# Substitutions in an antibody Fv against an Enterococcus DUF961 protein

The target is a DUF961 domain-containing protein from Enterococcus: MDYLKLKPKETFGTLSFVGKPIKGAEYMQGSGQDRKHVGNYVRMLSSRQAETLEFIVDPRINLSEFKFGDVVTIEDVKAEPMVEATRNGAIKGWRLFVQSIKKGNA

The starting Fv, numbered sequentially along each chain, is: VH: QVQLVQSGAEVKKPGASVKVSCKASGYNITKYFTNWMRQAPGQGLEWMGWIYPPIGFIKYADKFQGRVTFTLDTSISTAYMELSRLRSDDTAVYYCARLDSATPALDYWGQGTLVTVSS VL: DVVMTQSPLSLPVTLGQPASISCRSSQSYDSDDYDVYLHWYLQKPGQSPQLLIYKISNRFSGVPDRFSGSGSGTDFTLKISRVEAEDVGVYYCMQMNELPYTFGQGTKLEIK

The two are predicted to dock like this:
Amino acid sequence: MDYLKLKPKETFGTLSFVGKPIKGAEYMQGSGQDRKHVGNYVRMLSSRQAETLEFIVDPRINLSEFKFGDVVTIEDVKAEPMVEATRNGAIKGWRLFVQSIKKGNA
Amino acid sequence: QVQLVQSGAEVKKPGASVKVSCKASGYNITKYFTNWMRQAPGQGLEWMGWIYPPIGFIKYADKFQGRVTFTLDTSISTAYMELSRLRSDDTAVYYCARLDSATPALDYWGQGTLVTVSS
Amino acid sequence: DVVMTQSPLSLPVTLGQPASISCRSSQSYDSDDYDVYLHWYLQKPGQSPQLLIYKISNRFSGVPDRFSGSGSGTDFTLKISRVEAEDVGVYYCMQMNELPYTFGQGTKLEIK
């Protein structure tokens, strides 16, 4: 089991989109010819964390309609530890994967 | 017509507090960040923080944390910045500005409020 | 904090001639990863700042086309193709990618 399952509202409170999607913000896995585009980075402002956080969303989600400050809801947040390559198993941070993202106020 | 109109100039003694108002017209203040900046005489601009009503979030720049409070009265479309324990180096023109989500940038500014702190 | 360094700090210009203002950030912004919120403001004498250029190169509504912005990485430039008397004032660059938001120290443009 390589991740923690987080409860979005309890962990982050309310989220706002603060990073517009652009090309080149891709999360890739694998090496050489086996590299795969697994997700895209987006930045969200978290009211409870009081900071900007980076999330990885499914690359098929169309982020072009999100504007700076849009209130968003997310589901199925999984935190994957980032381990330091030079220290055996040391955790230096977390990757935050999100299964769905929607604008609030539809 | 988007407009931000601030309260008038203030003269304060060290140790006092000042509360500057910023009345918004031509837009819904509850849908935008309201930012606060200051500019000491002959100096550049300094960001003080913002209030963002849609998520109930307030961010203060670390330099002002503990001395500044942002509030909002939505019934009169007015934002407030209160700075406490004033010092002579708080003498500045204080500005409010709207952050527009489409740019995004501080697209409209209030006219400024001079706060003078002197013994 | 991200430091924005402007050059020159004082810019005397002959009326009708071009002007160029540089802004360098202490942190590189790679536009391939996300939008770069690098903006330019003009503060005319006795007035509040007004938005000229947003996101490096976009002119704000009502800004004359003699103003243009460019740049990438750490280096950004505001250009005025032909300076007019109404362009006198202090120009600021601003970054909004990282908190706290920060301004350059300003470039005072004067007609000589």
């Amino acid at each position: 089991m390589d991740y923690l399952k987080l409860k979005p509202k309890e962990t982050f409170g309310t989220l706002s989109f603060v990073g517009k999607p652009i090309k080149g913000a891709e999360y890739m896995q694998g090496s050489g010819q086996d590299r795969k585009h697994v997700g895209n980075y987006v930045r969200m402002l978290s009211s409870r964390q009081a900071e900007t956080l980076e999330f990885i969303v499914d690359p098929r989600i169309n982020l072009s309609e999100f504007k700076f400050g849009d209130v968003v809801t997310i589901e199925d947040v999984k935190a994957e530890p980032m381990v330091e390559a030079t220290r055996n198993g040391a955790i230096k941070g977390w990757r935050l994967f999100v299964q769905s993202i929607k604008k609030g106020n539809a | 017509q988007v407009q931000l109109v601030q309260s008038g100039a203030e003269v304060k003694k060290p140790g006092a507090s000042v509360k500057v108002s910023c009345k918004a017209s031509g837009y819904n203040i509850t849908k935008y960040f309201t930012n606060w900046m200051r500019q000491a005489p002959g100096q550049g601009l300094e960001w003080m923080g913002w209030i963002y009503p849609p998520i109930g979030f307030i961010k203060y720049a670390d330099k002002f944390q503990g001395r500044v409070t942002f509030t909002l009265d939505t019934s009169i479309s007015t934002a407030y910045m209160e700075l406490s324990r004033l010092r002579s180096d708080d003498t500045a023109v204080y500005y409010c500005a709207r952050l527009d989500s489409a740019t995004p940038a501080l697209d409209y500014w209030g006219q400024g409020t001079l706060v003078t702190v002197s013994s | 904090d991200v430091v924005m360094t402007q050059s020159p700090l004082s810019l005397p210009v002959t009326l009708g001639q071009p002007a160029s203002i540089s802004c360098r950030s202490s942190q590189s912004y790679d536009s391939d990863d996300y939008d770069v919120y690098l903006h330019w403001y003009l503060q005319k004498p006795g007035q509040s700042p007004q938005l000229l250029i947003y996101k490096i190169s976009n002119r704000f509504s009502g800004v004359p086309d003699r103003f243009s912005g460019s740049g990438s990485g750490t280096d950004f430039t505001l250009k005025i193709s032909r300076v007019e008397a109404e362009d006198v004032g202090v120009y600021y660059c601003m970054q909004m990618n990282e908190l706290p938001y920060t301004f350059g120290q300003g470039t005072k443009l004067e007609i000589k």

All structures and binding effects described here come from computational prediction, not measurement.

1. Light Y37 sits in CDR-L1, and its contacts are unknown because the starting Fv cannot be placed reliably on the target. Is predicted binding diminished by light Y37->M? No, it is undiminished. The methionine rests against target F68 but brings no clear gain, so the starting design remains the parent sequence, the best so far and the basis for the next trial.

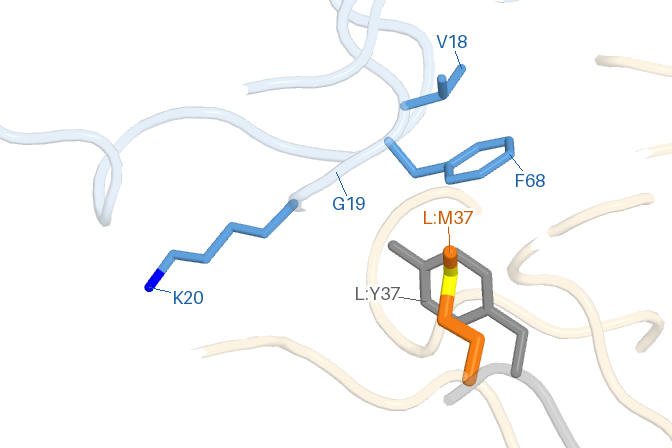
Light Y37->M is shown with the old side chain gray, the new one orange, and target V18, G19, K20 and F68 blue. Here and below, any dashes link polar atoms that lie close in one sampled model; the discussion ignores those that don't recur across predictions.

2. Heavy L99 lies in CDR-H3, its partners likewise unknown. Should the heavy L99->Y variant bind worse than the parent sequence? Yes, it is predicted to bind worse, and leucine stays. The ring may be too bulky, but there is no dependable structure to confirm that.

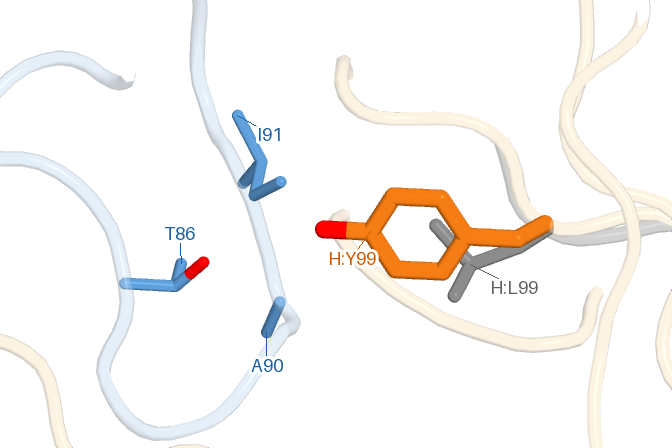
Heavy L99->Y is shown with target T86, A90 and I91, the old binder overlaid on the new pose.

3. Heavy L99->W puts a still larger ring at the same position. Is this variant a tighter or a looser binder than the parent sequence? Looser, by prediction, so it is set aside. Its placement is also uncertain, although the two results together suggest that large aromatics fit poorly here.

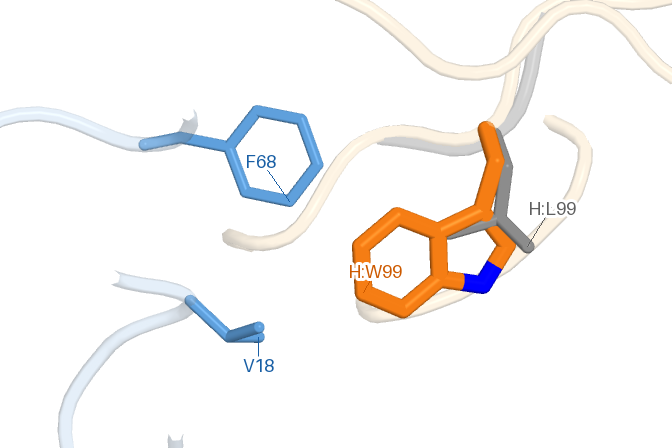
Heavy L99->W is shown with target V18 and F68, the old binder overlaid on the new pose.

4. Light Y34, in CDR-L1, has no established contacts. Is computed binding lower or higher after light Y34->W? Neither; it is essentially the same, and tyrosine stays. The tryptophan lies against target A25, Y41, V42 and R43, a reminder that broad contact need not bring an advantage.

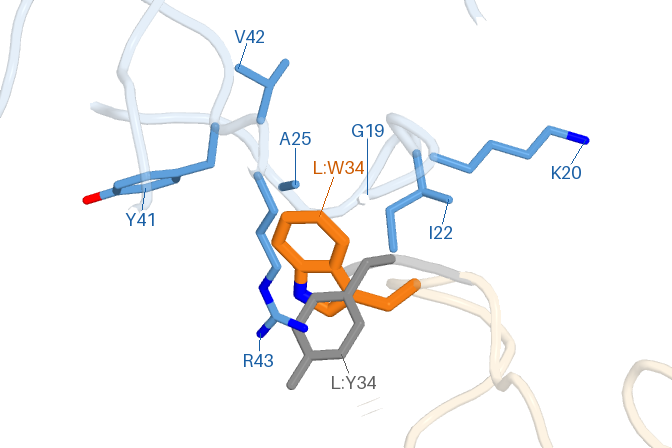
Light Y34->W is shown with target residues including A25, Y41, V42 and R43.

5. Heavy L99->V shortens the CDR-H3 leucine. Does this variant bind more tightly than the parent sequence? No, it is expected to bind about as tightly, and is not adopted. Valine meets target F68, so a modest aliphatic side chain seems to serve where large rings do not.

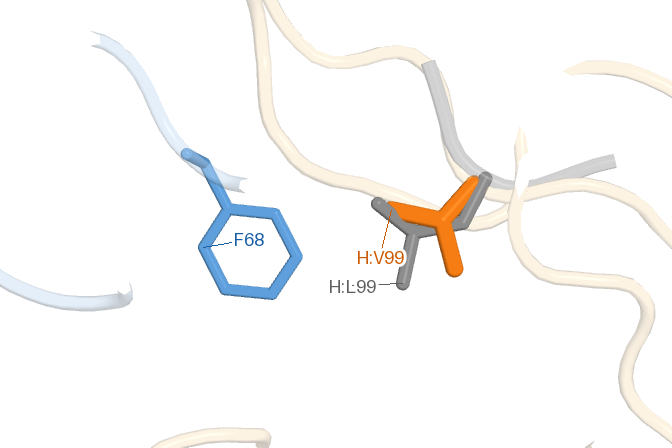
Heavy L99->V is shown with target F68.

6. Heavy P104 is another CDR-H3 residue with undefined partners. Would you rate heavy P104->L positive, negative or null for predicted affinity? Negative, most likely, so proline remains. No trustworthy contacts explain this, though proline restricts the backbone and may help shape the loop.

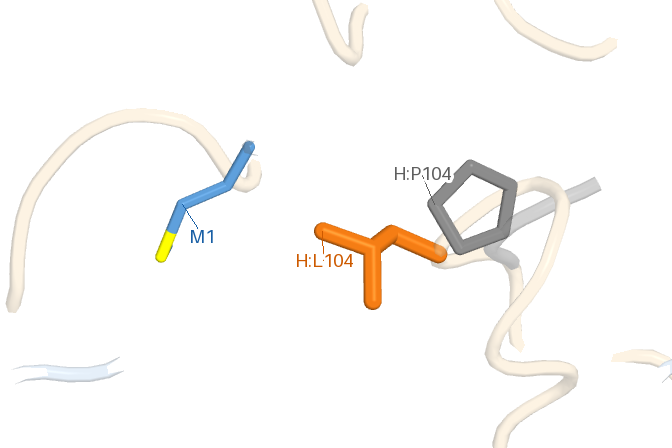
Heavy P104->L is shown with target M1, the old binder overlaid on the new pose.

7. Heavy Y52 belongs to CDR-H2, and what it touches is unresolved. Is predicted binding diminished by heavy Y52->L? Yes, it is diminished, and the parent sequence stands. Leucine offers a nonpolar surface without the ring or hydroxyl, but the complex is too uncertain to show which loss matters.

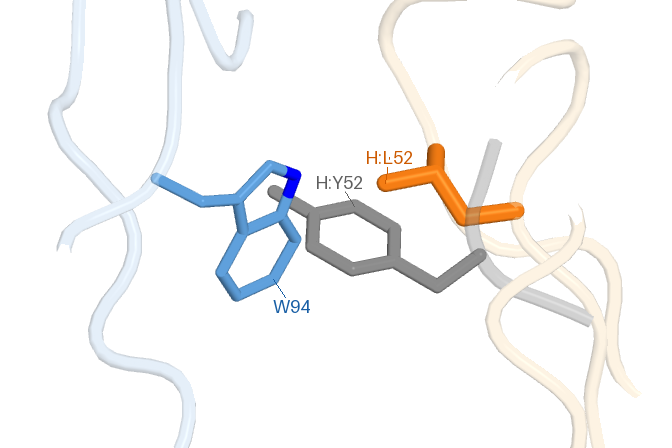
Heavy Y52->L is shown with target W94, the old binder overlaid on the new pose.

8. Heavy Y52->S keeps a hydroxyl there, on a much shorter side chain. Should it bind worse than the parent sequence? Yes, the prediction is worse, so tyrosine is retained. Again no clear pose emerges, but the position may need tyrosine's combination of reach and polarity.

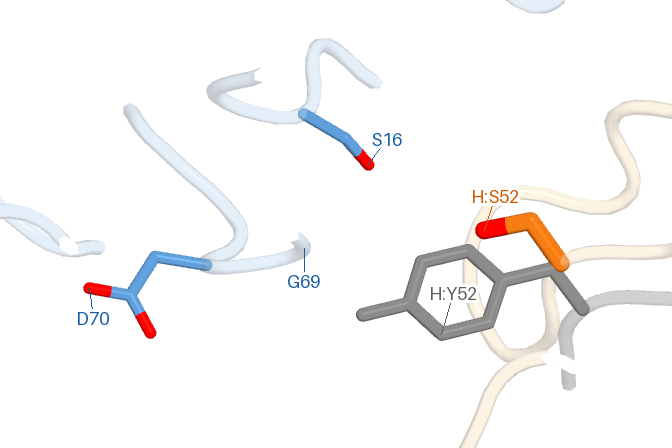
Heavy Y52->S is shown with target S16, G69 and D70.

9. Heavy S101->Y enlarges a small CDR-H3 residue whose contacts are undetermined. Is the variant tighter or looser than the parent sequence? It is modelled as looser and is dropped. Crowding is a plausible cause, though no reliable contacts support it.

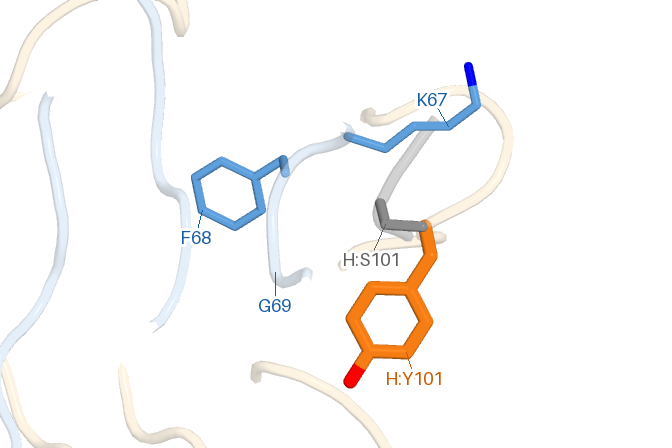
Heavy S101->Y is shown with target K67, F68 and G69.

10. Light Y34->F removes only the hydroxyl from this CDR-L1 tyrosine, whose partners are still unknown. Is computed binding lower or higher? Higher, and the variant becomes the parent sequence. The Fv now has a defined placement, with light F34 against target Y41, R43 and E54. The ring may settle more easily in this pose without its hydroxyl, though there are no earlier contacts to compare.

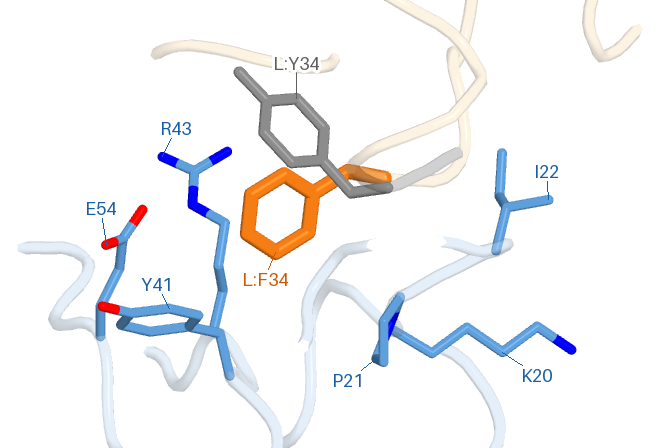
Light Y34->F is shown with target residues including Y41, R43 and E54.

11. Light D35, in CDR-L1, touches target I22 and shares a backbone-to-backbone hydrogen bond with target K20. Does the light D35->G variant bind more tightly than the parent sequence? No, less tightly by prediction, and it is not kept. The placement becomes uncertain again. Glycine could still make a backbone bond, so added flexibility or lost packing is the likelier cause.

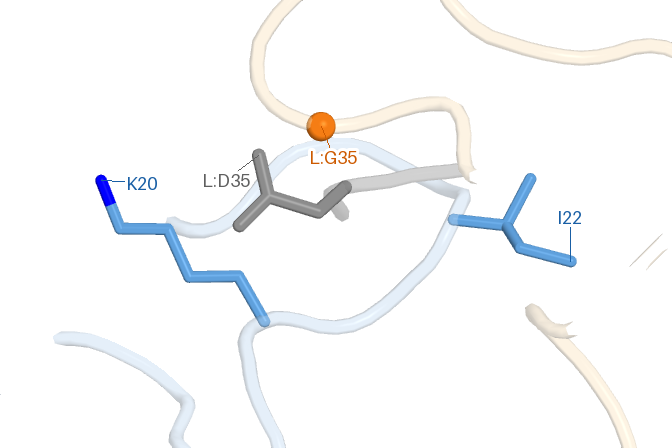
Light D35->G is shown with target K20 and I22.

12. Light D35->F replaces that same aspartate, beside target K20 and I22, with an uncharged ring. Is this positive, negative or null for predicted affinity? Most likely positive, and by a wide margin, making this the parent sequence. The phenylalanine nestles against target F17, K20, L63 and S64, probably covering nonpolar surface that suits a carboxylate poorly. The pose also shifts: heavy F33 gains target G69, heavy I55 trades target V71 for L45, heavy F57 trades target S47 for S46, and light F34 leaves target R43. Some of the benefit may come from this rearrangement.

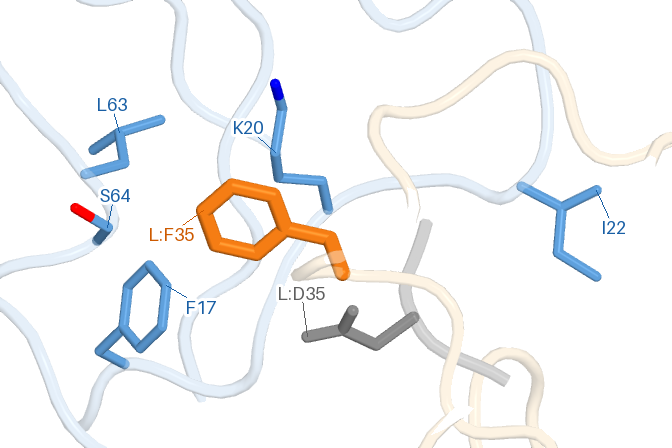
Light D35->F is shown with target F17, K20, I22, L63 and S64.

13. Heavy F57, in CDR-H2, lies against target L45, S46, A50 and E51. Is predicted binding diminished by heavy F57->L? No, it is enhanced, and the substitution joins the parent sequence. Leucine keeps only the nonpolar partners, target L45 and A50. It may fit that patch without pressing a ring against the polar neighbours.

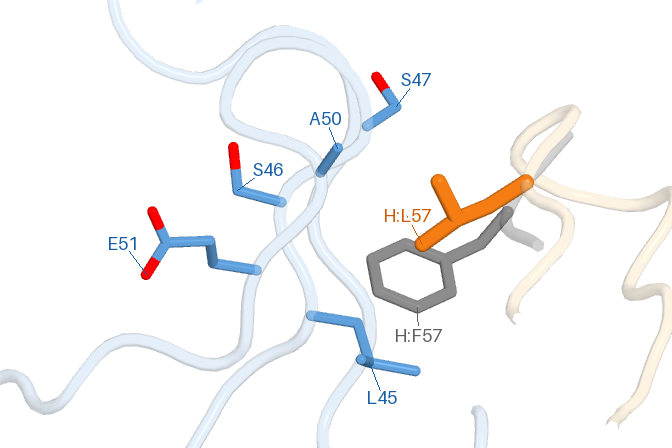
Heavy F57->L is shown with target L45, S46, S47, A50 and E51.

14. Light Y37 now hydrogen-bonds to the backbone of target V18 and leans on target F68. Should light Y37->L bind worse than the parent sequence? Yes, it is predicted to be far worse, so tyrosine stays. Leucine still touches target F68 but cannot make the hydrogen bond. Heavy S101 also loses its backbone bond to target F68, and light F35 loses target L63. Tyrosine seems to anchor this pose; methionine may have been tolerated in trial 1 because that parent sequence had no settled pose to disturb.

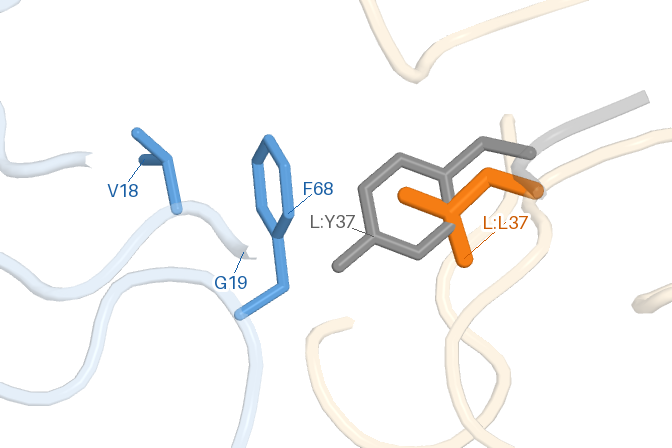
Light Y37->L is shown with target V18, G19 and F68.

15. Light N97, in CDR-L3, touches target I22 and hydrogen-bonds through its backbone to target R43. Is the light N97->R variant tighter or looser than the parent sequence? Far looser, as modelled, and it is discarded. The backbone bond survives, but the new positive charge sits near target R43 and probably repels it. As the pose shifts, light R97, Y29 and D30 all lack the former contacts with target I22, and heavy S101 loses its bond to target F68. Fresh contacts with target A25, R43 and S47 apparently do not compensate.

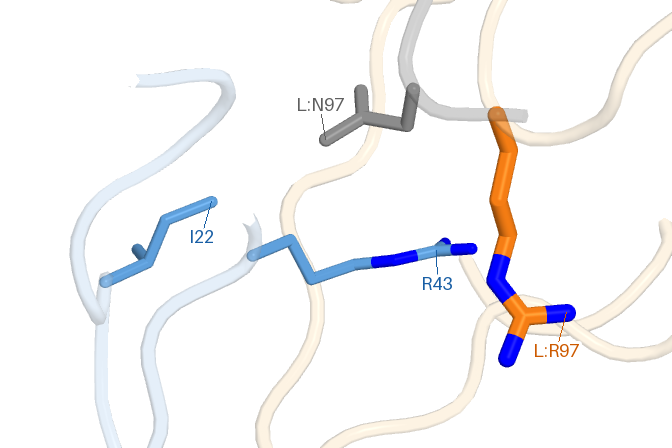
Light N97->R is shown with target I22 and R43.

16. Light E98, also in CDR-L3, forms a salt bridge with target R43. Is computed binding lower or higher after light E98->D? Lower, so glutamate remains. Aspartate keeps the salt bridge, leaving the result unexplained by contacts, though its shorter reach may give poorer geometry.

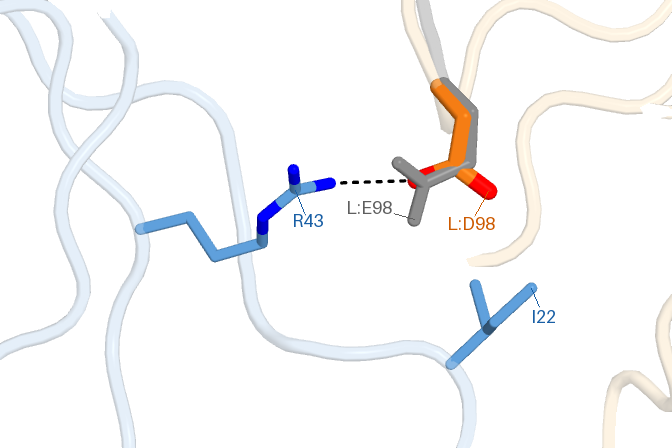
Light E98->D is shown with target I22 and R43.

17. Heavy K59, in CDR-H2, hydrogen-bonds to the backbone of target A50. Does the heavy K59->W variant bind more tightly than the parent sequence? No, it is expected to bind less tightly, and lysine stays. Tryptophan only grazes target A50, and the Fv moves. It gains contacts with target S47 and G24, but light Y29 and D30 release target I22, and heavy S101 loses its bond to target F68. Exchanging a hydrogen bond for bulk probably unsettles the wider interface.

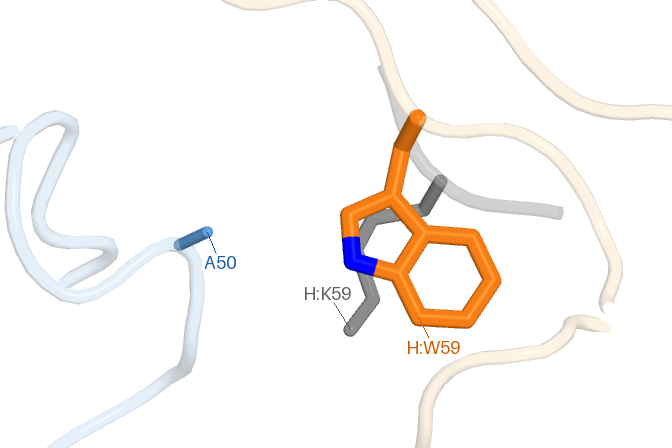
Heavy K59->W is shown with target A50.

18. Light F34 now rests on target S64. Would you rate light F34->K positive, negative or null for predicted affinity? Null, most likely, and phenylalanine is retained. Lysine hydrogen-bonds to target S64, perhaps offsetting the lost packing. With different neighbours than in trial 10, the position appears not to need a ring.

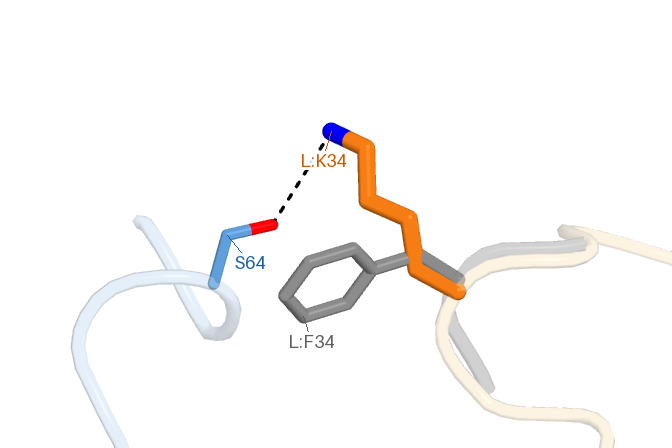
Light F34->K is shown with target S64.

The best design overall carries light Y34->F, light D35->F and heavy F57->L. It has a well-defined modelled interface and is predicted to bind far better than the start.

Its sequence is: VH: QVQLVQSGAEVKKPGASVKVSCKASGYNITKYFTNWMRQAPGQGLEWMGWIYPPIGLIKYADKFQGRVTFTLDTSISTAYMELSRLRSDDTAVYYCARLDSATPALDYWGQGTLVTVSS VL: DVVMTQSPLSLPVTLGQPASISCRSSQSYDSDDFFVYLHWYLQKPGQSPQLLIYKISNRFSGVPDRFSGSGSGTDFTLKISRVEAEDVGVYYCMQMNELPYTFGQGTKLEIK

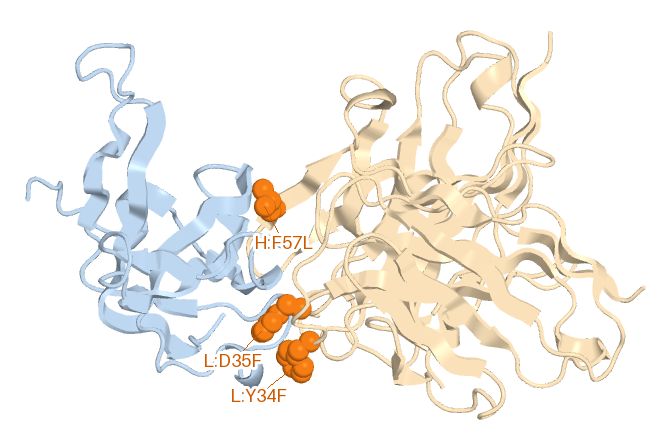
The final complex is shown with the target pale blue, the binder pale orange, and side chains that differ from the start as orange spheres.

Against this target, the predictions favor nonpolar packing held in register by hydrogen bonds to the target backbone. In the light chain, they favor an aromatic ring at light 35 against target F17, G19, K20 and L63, and tyrosine at light 37 to reach target V18 and F68. Light Q27, Y29, D30 and N97 gather around target I22, while target R43 is best met by neutral light N97 and the long acidic side chain of light E98. Light 34 accepts phenylalanine or lysine in the final pose.

In the heavy chain, they favor compact residues around target F68, namely heavy L99, S101 and P104. Heavy F33, W50 and the aliphatic L57 cover target L45, while heavy Y52 and K59 bond to the backbone of target G69 and A50, respectively. The predictions argue against extra bulk near target F68, positive charge beside target R43, glycine at light 35, a shorter acid at light 98, and replacing side chains that hydrogen-bond to the target backbone.